# Reading a nanobody interface on a carboxymuconolactone decarboxylase family protein

The binder covers a mostly helical patch of the target, a carboxymuconolactone decarboxylase family protein from the Bacteroidota/Chlorobiota group. This surface mixes aromatic, polar and positively charged side chains and includes a stretch near the N-terminus.

Target sequence: MNNHHHIYPEATAENTRQKKDLAPKQFEAWREFSRTVFAAGALDEKTKQLIAVAVAHVTQCPYCIQSHVRQAAHKGATNEEIMEAVWVAAEMRSGAAWAHATIAVSEMNQIST

Starting nanobody (VHH): EVQLVESGGGLVQPGGSLRLSCAASGRTEDIELVGWFRQAPGKGRELVASILVDDGSTYYPDSVEGRFTISRDNAKRMVYLQMNSLRAEDTAVYYCAAEEGLYVFYGDRYWGQGTQVTVSS

Predicted complex (target, then binder):
């Protein structure tokens, strides 16, 4: 089953430990930052995890998608709520293309004039 | 390589109590979050309680808050769900779930086999 040509290798306990061991101070600081970010504050934990699901789709990180869908479920997010967060990410990406068409029109106008 | 076994389900009258247990075995050192989910017939699984392994902080949805309590015993590798003031709508199969490597983006979710809770007069 091992395919040496996988660009996105399976994350395992072993390769995770290697990443931790090669830069442990940075890892420890990042874990504390991450904990602080996702703790309840002005937004509850469920809301923060649904935001993270949407952001993970924009950044296109498969590992992050798997993790944050699981975390959202543990904060009471339903399958329907998770899919709506995904659709927000889809709308934002498509909306960016439409908004950027202003640049294309601007260049078209320069050619015509 | 984590195994979870639930126990403690059964038949109980409305207003009664049950305590569910989830025994973990195998390679549990990377389990970061444990939760209880339930599934009524014809419905999806829904969360009823979660506990962080690190600091013991908990989460409950509104439907069970004040009635259900999740706790853990690290030495015995056990997680418990104390269910009080049970209602007919709490009737479901209850599953323990453990999340490996959740905050560092690896591993799997592990499920127990489920234990039936039935609340009826």
């Amino acid at each position: 089953m091992n395919n040496h040509h996988h660009i996105y290798p399976e994350a395992t306990a072993e390769n995770t430990r290697q990443k931790k061991d090669l830069a442990p101070k940075q890892f420890e600081a990042w874990r504390e930052f991450s904990r602080t970010v996702f703790a309840a504050g002005a937004l509850d934990e469920k809301t923060k995890q649904l935001i993270a699901v949407a952001v993970a789709h924009v950044t296109q990180c498969p590992y992050c998608i798997q993790s944050h869908v699981r975390q959202a479920a543990h904060k009471g997010a339903t399958n329907e709520e998770i899919m709506e967060a995904v659709w927000v990410a889809a709308e934002m990406r498509s909306g960016a293309a439409w908004a950027h068409a202003t640049i294309a029109v601007s260049e078209m106008n320069q050619i015509s004039t | 390589e984590v195994q979870l076994v639930e126990s403690g389900g059964g038949l109980v009258q409305p207003g009664g109590s049950l305590r569910l247990s989830c025994a973990a075995s195998g390679r549990t050192e990377d389990i970061e979050l444990v939760g209880w989910f339930r599934q009524a017939p014809g419905k999806g699984r829904e969360l009823v309680a979660s506990i962080l392994v690190d600091d013991g902080s908990t989460y409950y949805p509104d439907s069970v808050e004040g009635r259900f309590t999740i706790s853990r015993d690290n030495a015995k590798r056990m997680v418990y769900l104390q269910m009080n003031s049970l209602r007919a709508e709490d009737t479901a199969v209850y599953y323990c779930a453990a999340e490996e490597g959740l905050y560092v983006f690896y591993g799997d979710r592990y499920w127990g086999q489920g234990t039936q809770v039935t609340v009826s007069s």

All structures and binding effects here are predictions from scoring modelled interfaces, not measurements. Numbering runs sequentially along each chain, without an antibody scheme. Every replacement is in the binder, and each mutant is built from and compared with the working design, the best so far.

## CDR3 and its flanking contacts

Problem: What does V104Y, in the middle of CDR3, do?

Solution: Predicted affinity falls. Val104 rests against target Thr16 and Phe27, whereas the tyrosine mutant has no reliable pose. The larger ring may not fit there.

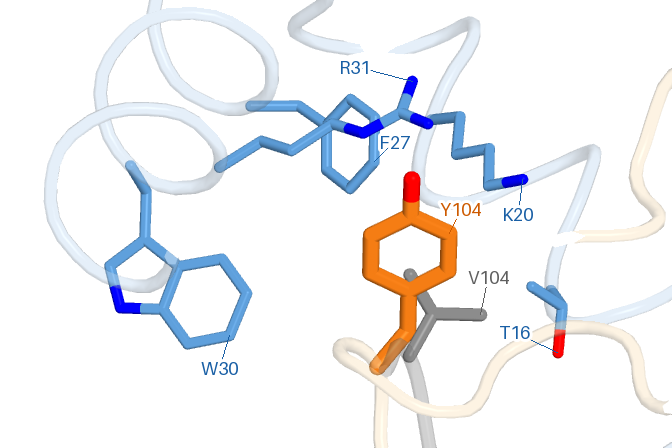
V104Y near target Thr16, Phe27 and Trp30, with the old side chain gray, the new one orange and target residues blue. Here and below, any dashes link polar atoms that lie close in one sampled model; the description keeps to bonds found in a majority of the models.

Problem: How does D108W, late in CDR3, fare?

Solution: It ranks worse. Asp108 hydrogen-bonds to target Arg70 through its backbone. Tryptophan could do so too, so the bond alone does not explain why the mutant's placement is uncertain.

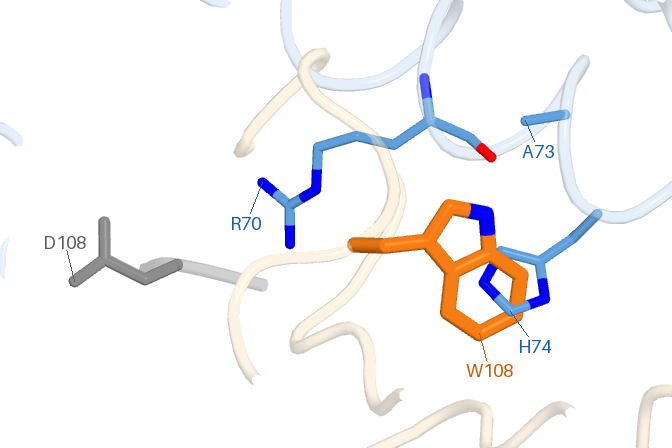
D108W overlaid on the earlier pose, near target Arg70, Ala73 and His74.

Problem: What follows from L33M in CDR1 with Y106W in CDR3?

Solution: Predicted affinity is lower. Leu33 touches target His74, and Tyr106 lies along target Ala11, Thr12, Ala13 and Thr16. The mutant yields no dependable pose, and either replacement could be responsible.

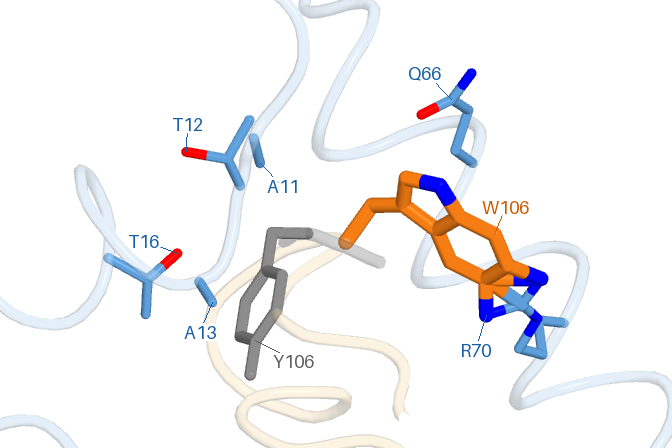
Y106W near target Ala11, Thr12, Ala13 and Thr16.

Problem: How does L102Y in CDR3 compare?

Solution: It is inferior by the score. Leu102 nestles against target Ser67, Arg70 and Gln71, its backbone hydrogen-bonding to Ser67. Tyrosine adds a ring and a hydroxyl, but without a credible pose the cause stays open.

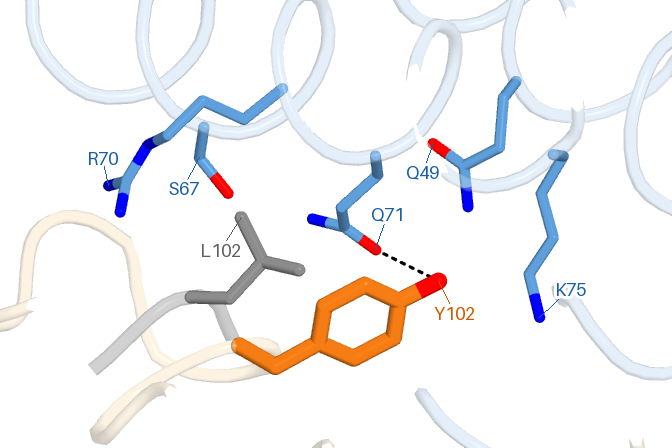
L102Y near target Ser67, Arg70 and Gln71.

Problem: What happens with Y59L in CDR2 plus F105Y in CDR3?

Solution: The pair ranks worse. Tyr59 leans on target Lys75 and hydrogen-bonds to its backbone, which a leucine side chain cannot do. Phe105 sits among target Trp30, Tyr63, Cys64 and Ser67. The mutant is not placed reliably, and the two effects cannot be separated.

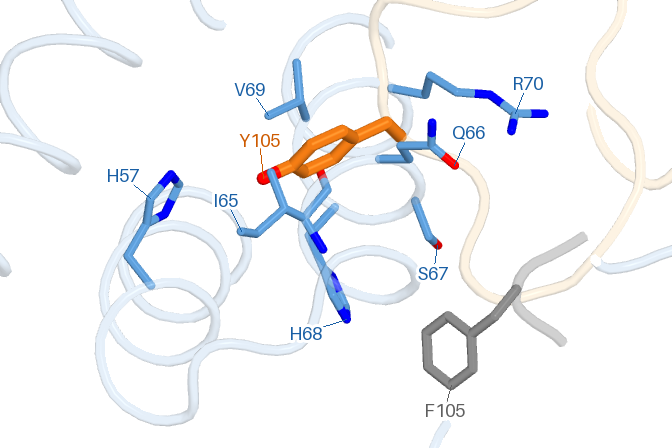
F105Y overlaid on the earlier pose, near target Gln66, Ser67 and His68.

## The target's N-terminal stretch

Problem: What do the adjacent CDR3 replacements Y106Q and G107Q do?

Solution: Predicted affinity rises sharply, and this mutant becomes the working design. Gln106 keeps tyrosine's contacts with target Thr12 and Ala13 but not Ala11 or Thr16. Gly107 offered a backbone hydrogen bond to target Arg70. Gln107 instead hydrogen-bonds to the backbone of target Ala11 through both its main chain and side chain, hydrogen-bonds to target Gln66, and lies against Ala11, Tyr63 and Gln66. Glutamine's amide both donates and accepts hydrogen bonds, which plausibly suits this exposed backbone.

The pose also shifts. Binder Leu52 meets target His74 as framework Phe37 and Leu47 leave it. Binder Asp55 gains a salt bridge to target Lys75, though it nears the like-charged target Glu45, and binder Tyr59 loses its bond to Lys75. Neither glutamine can take sole credit.

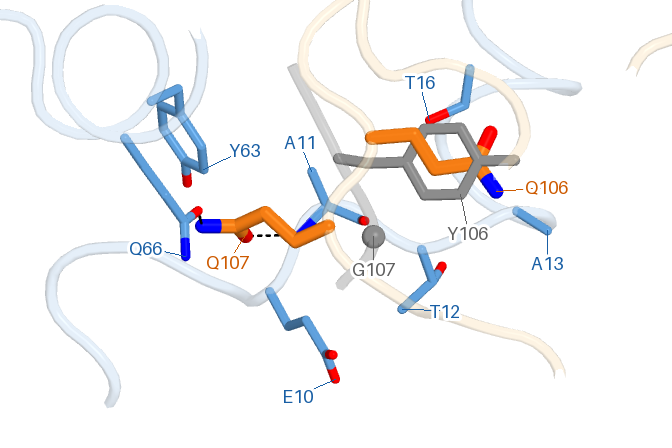
Y106Q and G107Q near target Ala11, Thr12, Ala13, Tyr63 and Gln66.

## The target's aromatic patch and its rim

Problem: What does F105Y do alone in the new working design?

Solution: Predicted affinity is essentially unchanged, so Phe105 stays. Tyrosine keeps the contacts with target Trp30, Tyr63, Cys64 and Ser67, and adds packing and a hydrogen bond with His68. That bond may only repay the cost of taking the hydroxyl out of water.

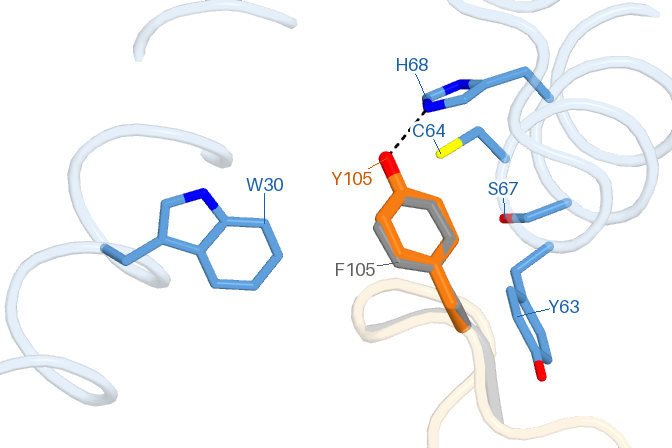
F105Y among target Trp30, Tyr63, Cys64, Ser67 and His68.

Problem: How do Y103F and V104G in CDR3 fare together?

Solution: They rank far worse. Tyr103 touches target Arg31 and Gln71, while Val104 now meets target Phe27, Trp30 and Arg31. The mutant sheds a hydroxyl and a whole side chain and has no trustworthy pose; this pair cannot show which loss matters.

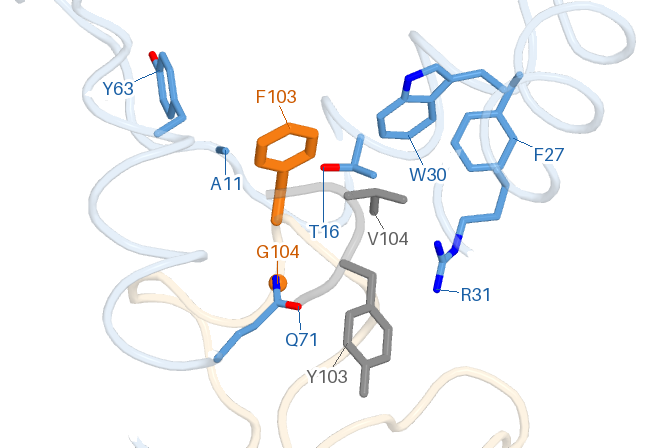
Y103F and V104G overlaid on the earlier pose, near target Phe27, Trp30, Arg31 and Gln71.

Problem: What comes of Y59R with F105W?

Solution: Predicted affinity falls steeply, and the pose is uncertain. Tyr59 now rests on target Ala73 and His74, so arginine would bring positive charge to an already basic region. Tryptophan might also crowd Phe105's site beside target Trp30 and Tyr63.

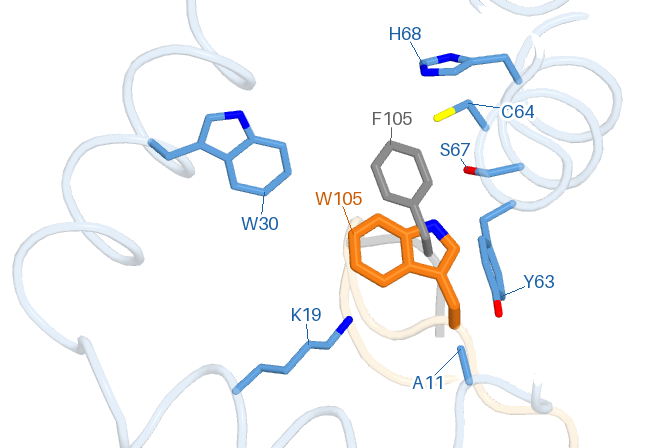
F105W overlaid on the earlier pose, near target Trp30, Tyr63, Cys64 and Ser67.

Problem: What is the effect of S57P in CDR2 with Y103N?

Solution: The mutant is far inferior by the score and has no reliable placement. Ser57's backbone hydrogen-bonds to target His74, and proline constrains the backbone and removes its amide hydrogen. Asparagine gives up the ring that touches target Arg31 and Gln71. Either could matter.

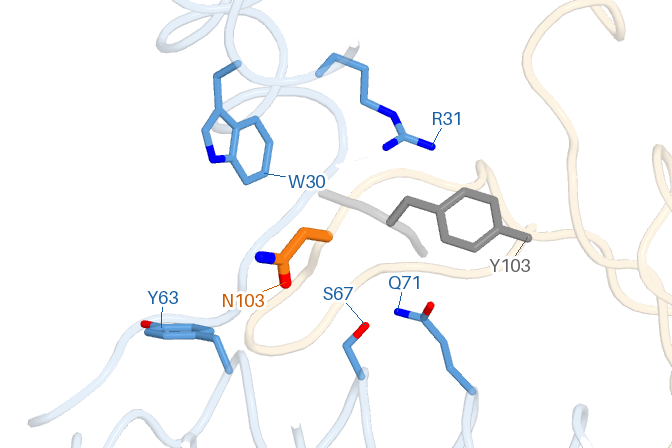
Y103N overlaid on the earlier pose, near target Arg31 and Gln71.

Problem: What does V104G do by itself?

Solution: Predicted affinity is much lower, with no dependable pose. This replacement is therefore enough to account for the loss seen alongside Y103F. Glycine removes the packing against target Phe27, Trp30 and Arg31 and may loosen the loop. Since tyrosine also lost ground earlier, the site seems to suit a compact hydrophobic side chain.

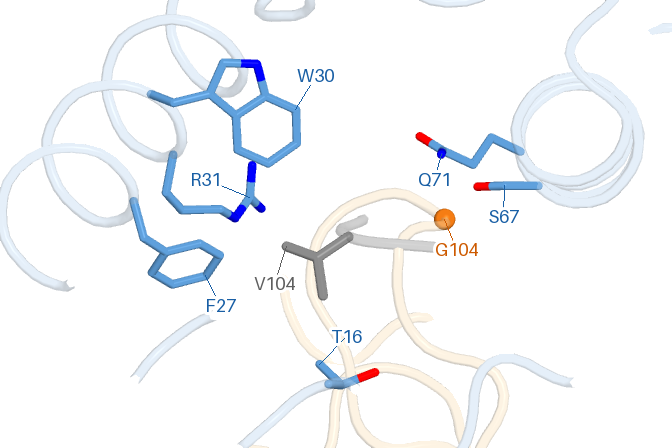
V104G overlaid on the earlier pose, near target Phe27, Trp30 and Arg31.

Problem: How does F105P combine with Q106N?

Solution: The combination ranks much worse and cannot be placed with confidence. Proline removes the ring beside target Trp30 and Tyr63, while asparagine shortens the side chain touching target Thr12 and Ala13. Their shares are unknown.

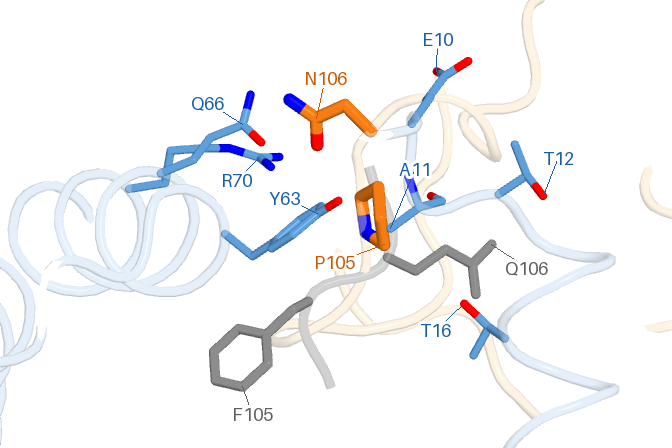
F105P and Q106N overlaid on the earlier pose, near target Ala11, Thr12 and Tyr63.

## Around target Arg70, Gln71 and His74

Problem: What happens with Y59K and Y103I?

Solution: Predicted affinity drops a long way, and no convincing pose emerges. Lysine puts positive charge where Tyr59 meets target Ala73 and His74. Isoleucine replaces the flat ring against target Arg31 and Gln71 with a branched chain. Neither is tested alone.

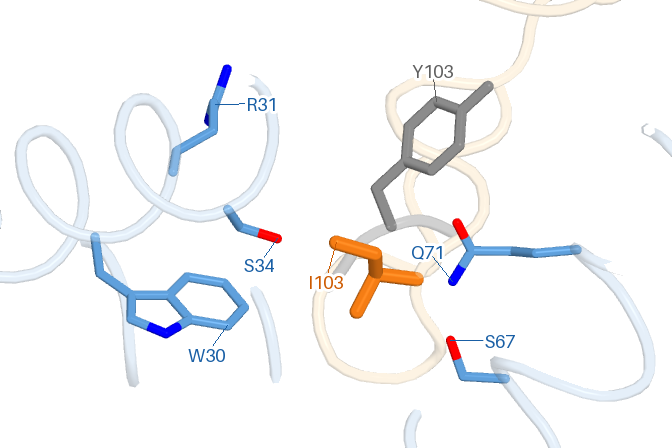
Y103I near target Trp30, Arg31 and Gln71.

Problem: What do E99K and L102M, both in CDR3, do?

Solution: The mutant ranks far worse, with its pose in doubt. Glu99 forms a salt bridge with target Arg70, and lysine would turn that attraction into repulsion. This is a plausible cause, but methionine also alters the side chain touching target Ser67 and Gln71.

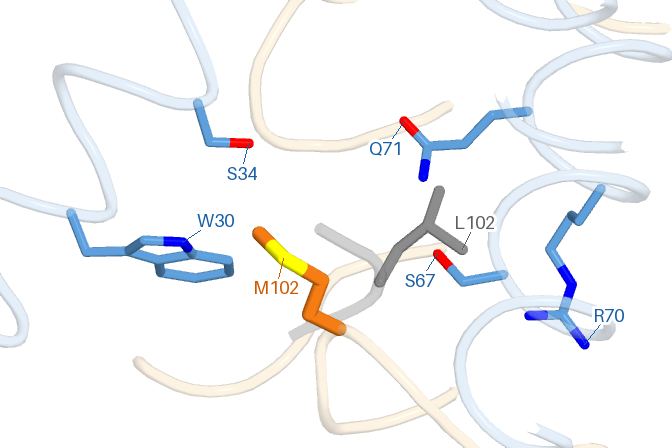
L102M near target Ser67, Arg70 and Gln71.

## CDR3 along target Ala11 to Ala13

Problem: How does F105L fare with D108K?

Solution: Predicted affinity is far lower. Leu105 touches target Cys64 and His68, losing Trp30, Tyr63 and Ser67. Asp108 in the working design touches target Thr12 and hydrogen-bonds to the Ala13 backbone; Lys108 lies along Ala11 to Ala13 without that bond. Binder Gln107 loses its main-chain bond to Ala11, and binder Gln106 moves from Thr12 and Ala13 to target Ala11 and Lys19. A new contact between binder Leu33 and target Arg70 does not appear to compensate.

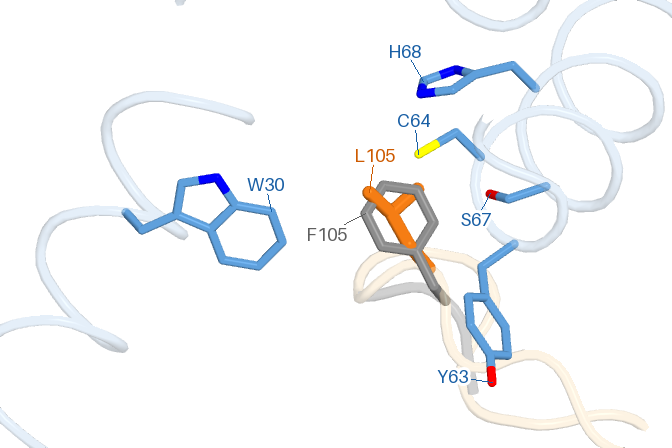
F105L near target Trp30, Tyr63, Cys64 and His68.

Problem: What does D108I do alone?

Solution: It is much inferior by the score. Isoleucine touches target Ala11, Thr12 and Ala13 but loses the hydrogen bond to Ala13. Binder Gln106 and Gln107 change as in the previous mutant, while binder Phe105 gains target His68. Aspartate's carboxylate, well suited to accepting a bond from a backbone amide, probably holds this part of CDR3 in register.

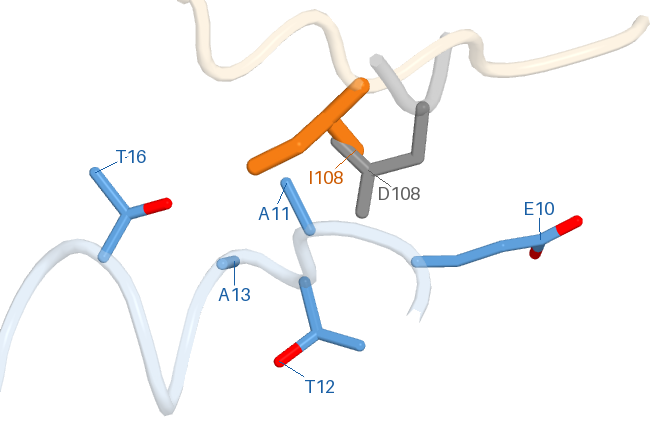
D108I near target Ala11, Thr12 and Ala13.

Problem: What follows from Y59G with D108P?

Solution: Predicted affinity falls heavily, and the placement is unreliable. Glycine removes the ring on target Ala73 and His74, and proline removes the carboxylate facing target Ala13. The result fits the other replacements at 108 without isolating this one.

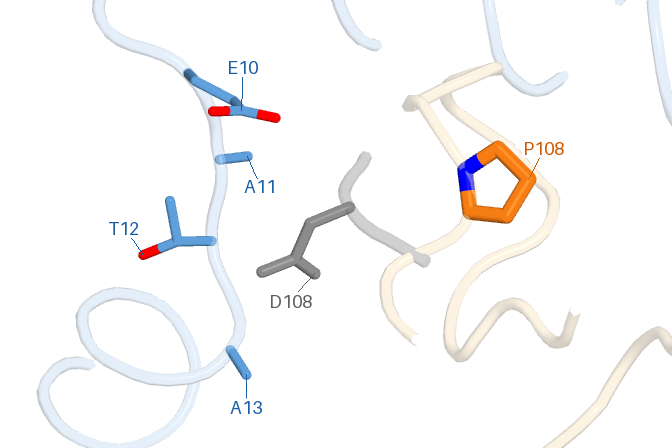
D108P overlaid on the earlier pose, near target Ala11, Thr12 and Ala13.

## Beside target Ser67

Problem: How does L102F compare?

Solution: It ranks better and becomes the working design. Phe102 keeps leucine's backbone hydrogen bond to target Ser67 and its contact with Gln71, while trading packing on Ser67 for Arg70. Binder Glu32 also gains a salt bridge to target Arg31. A flat ring may suit the long arginine and glutamine side chains. Tyrosine's earlier loss could reflect its hydroxyl or the different starting pose.

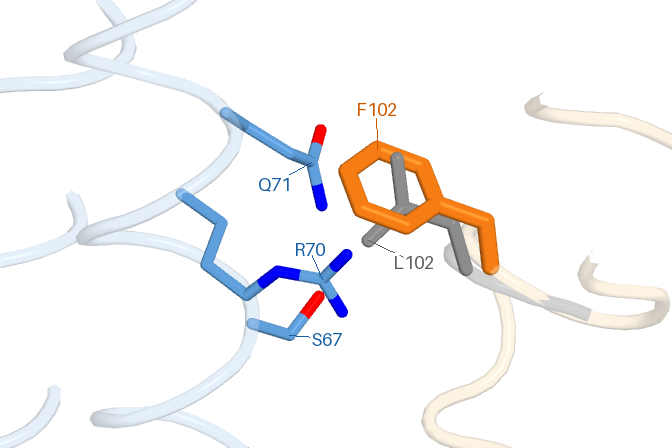
L102F near target Ser67, Arg70 and Gln71.

## What this target wants

The best design overall carries L102F, Y106Q and G107Q. It ranks far better than the start, and its interface is predicted with confidence.

Final sequence: EVQLVESGGGLVQPGGSLRLSCAASGRTEDIELVGWFRQAPGKGRELVASILVDDGSTYYPDSVEGRFTISRDNAKRMVYLQMNSLRAEDTAVYYCAAEEGFYVFQQDRYWGQGTQVTVSS

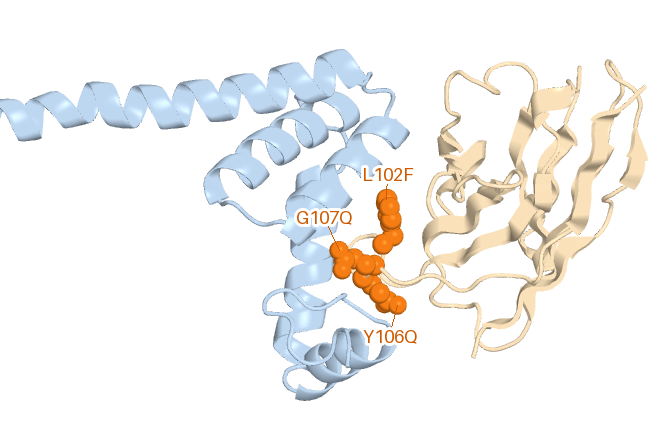
The final complex, with the target pale blue, the binder pale orange and side chains that differ from the start as orange spheres.

The predictions favor a CDR3 with a hydrophobic center and a polar end. They prefer phenylalanine at 102 against target Arg70 and Gln71, compact valine at 104 against target Phe27 and Trp30, and phenylalanine or tyrosine at 105 beside target Trp30 and Tyr63. Along target Ala11 to Ala13, they favor the glutamine pair at 106 and 107, followed by Asp108, with 107 and 108 hydrogen-bonding to the target's backbone.

Binder Glu32, Asp55 and Glu99 complement target Arg31, Lys75 and Arg70, respectively, while binder Leu33, Ser50, Leu52, Ser57 and Tyr59 surround target His74. Keeping Ser57, Tyr59, Glu99 and Tyr103 is prudent, though each is only replaced in pairs.

The clearest things to avoid are glycine or tyrosine at 104 and large hydrophobic side chains at 108. On weaker evidence from paired replacements, the predictions also discourage new positive charge, prolines at contact positions, and any ring at 105 other than phenylalanine's or tyrosine's, or none at all.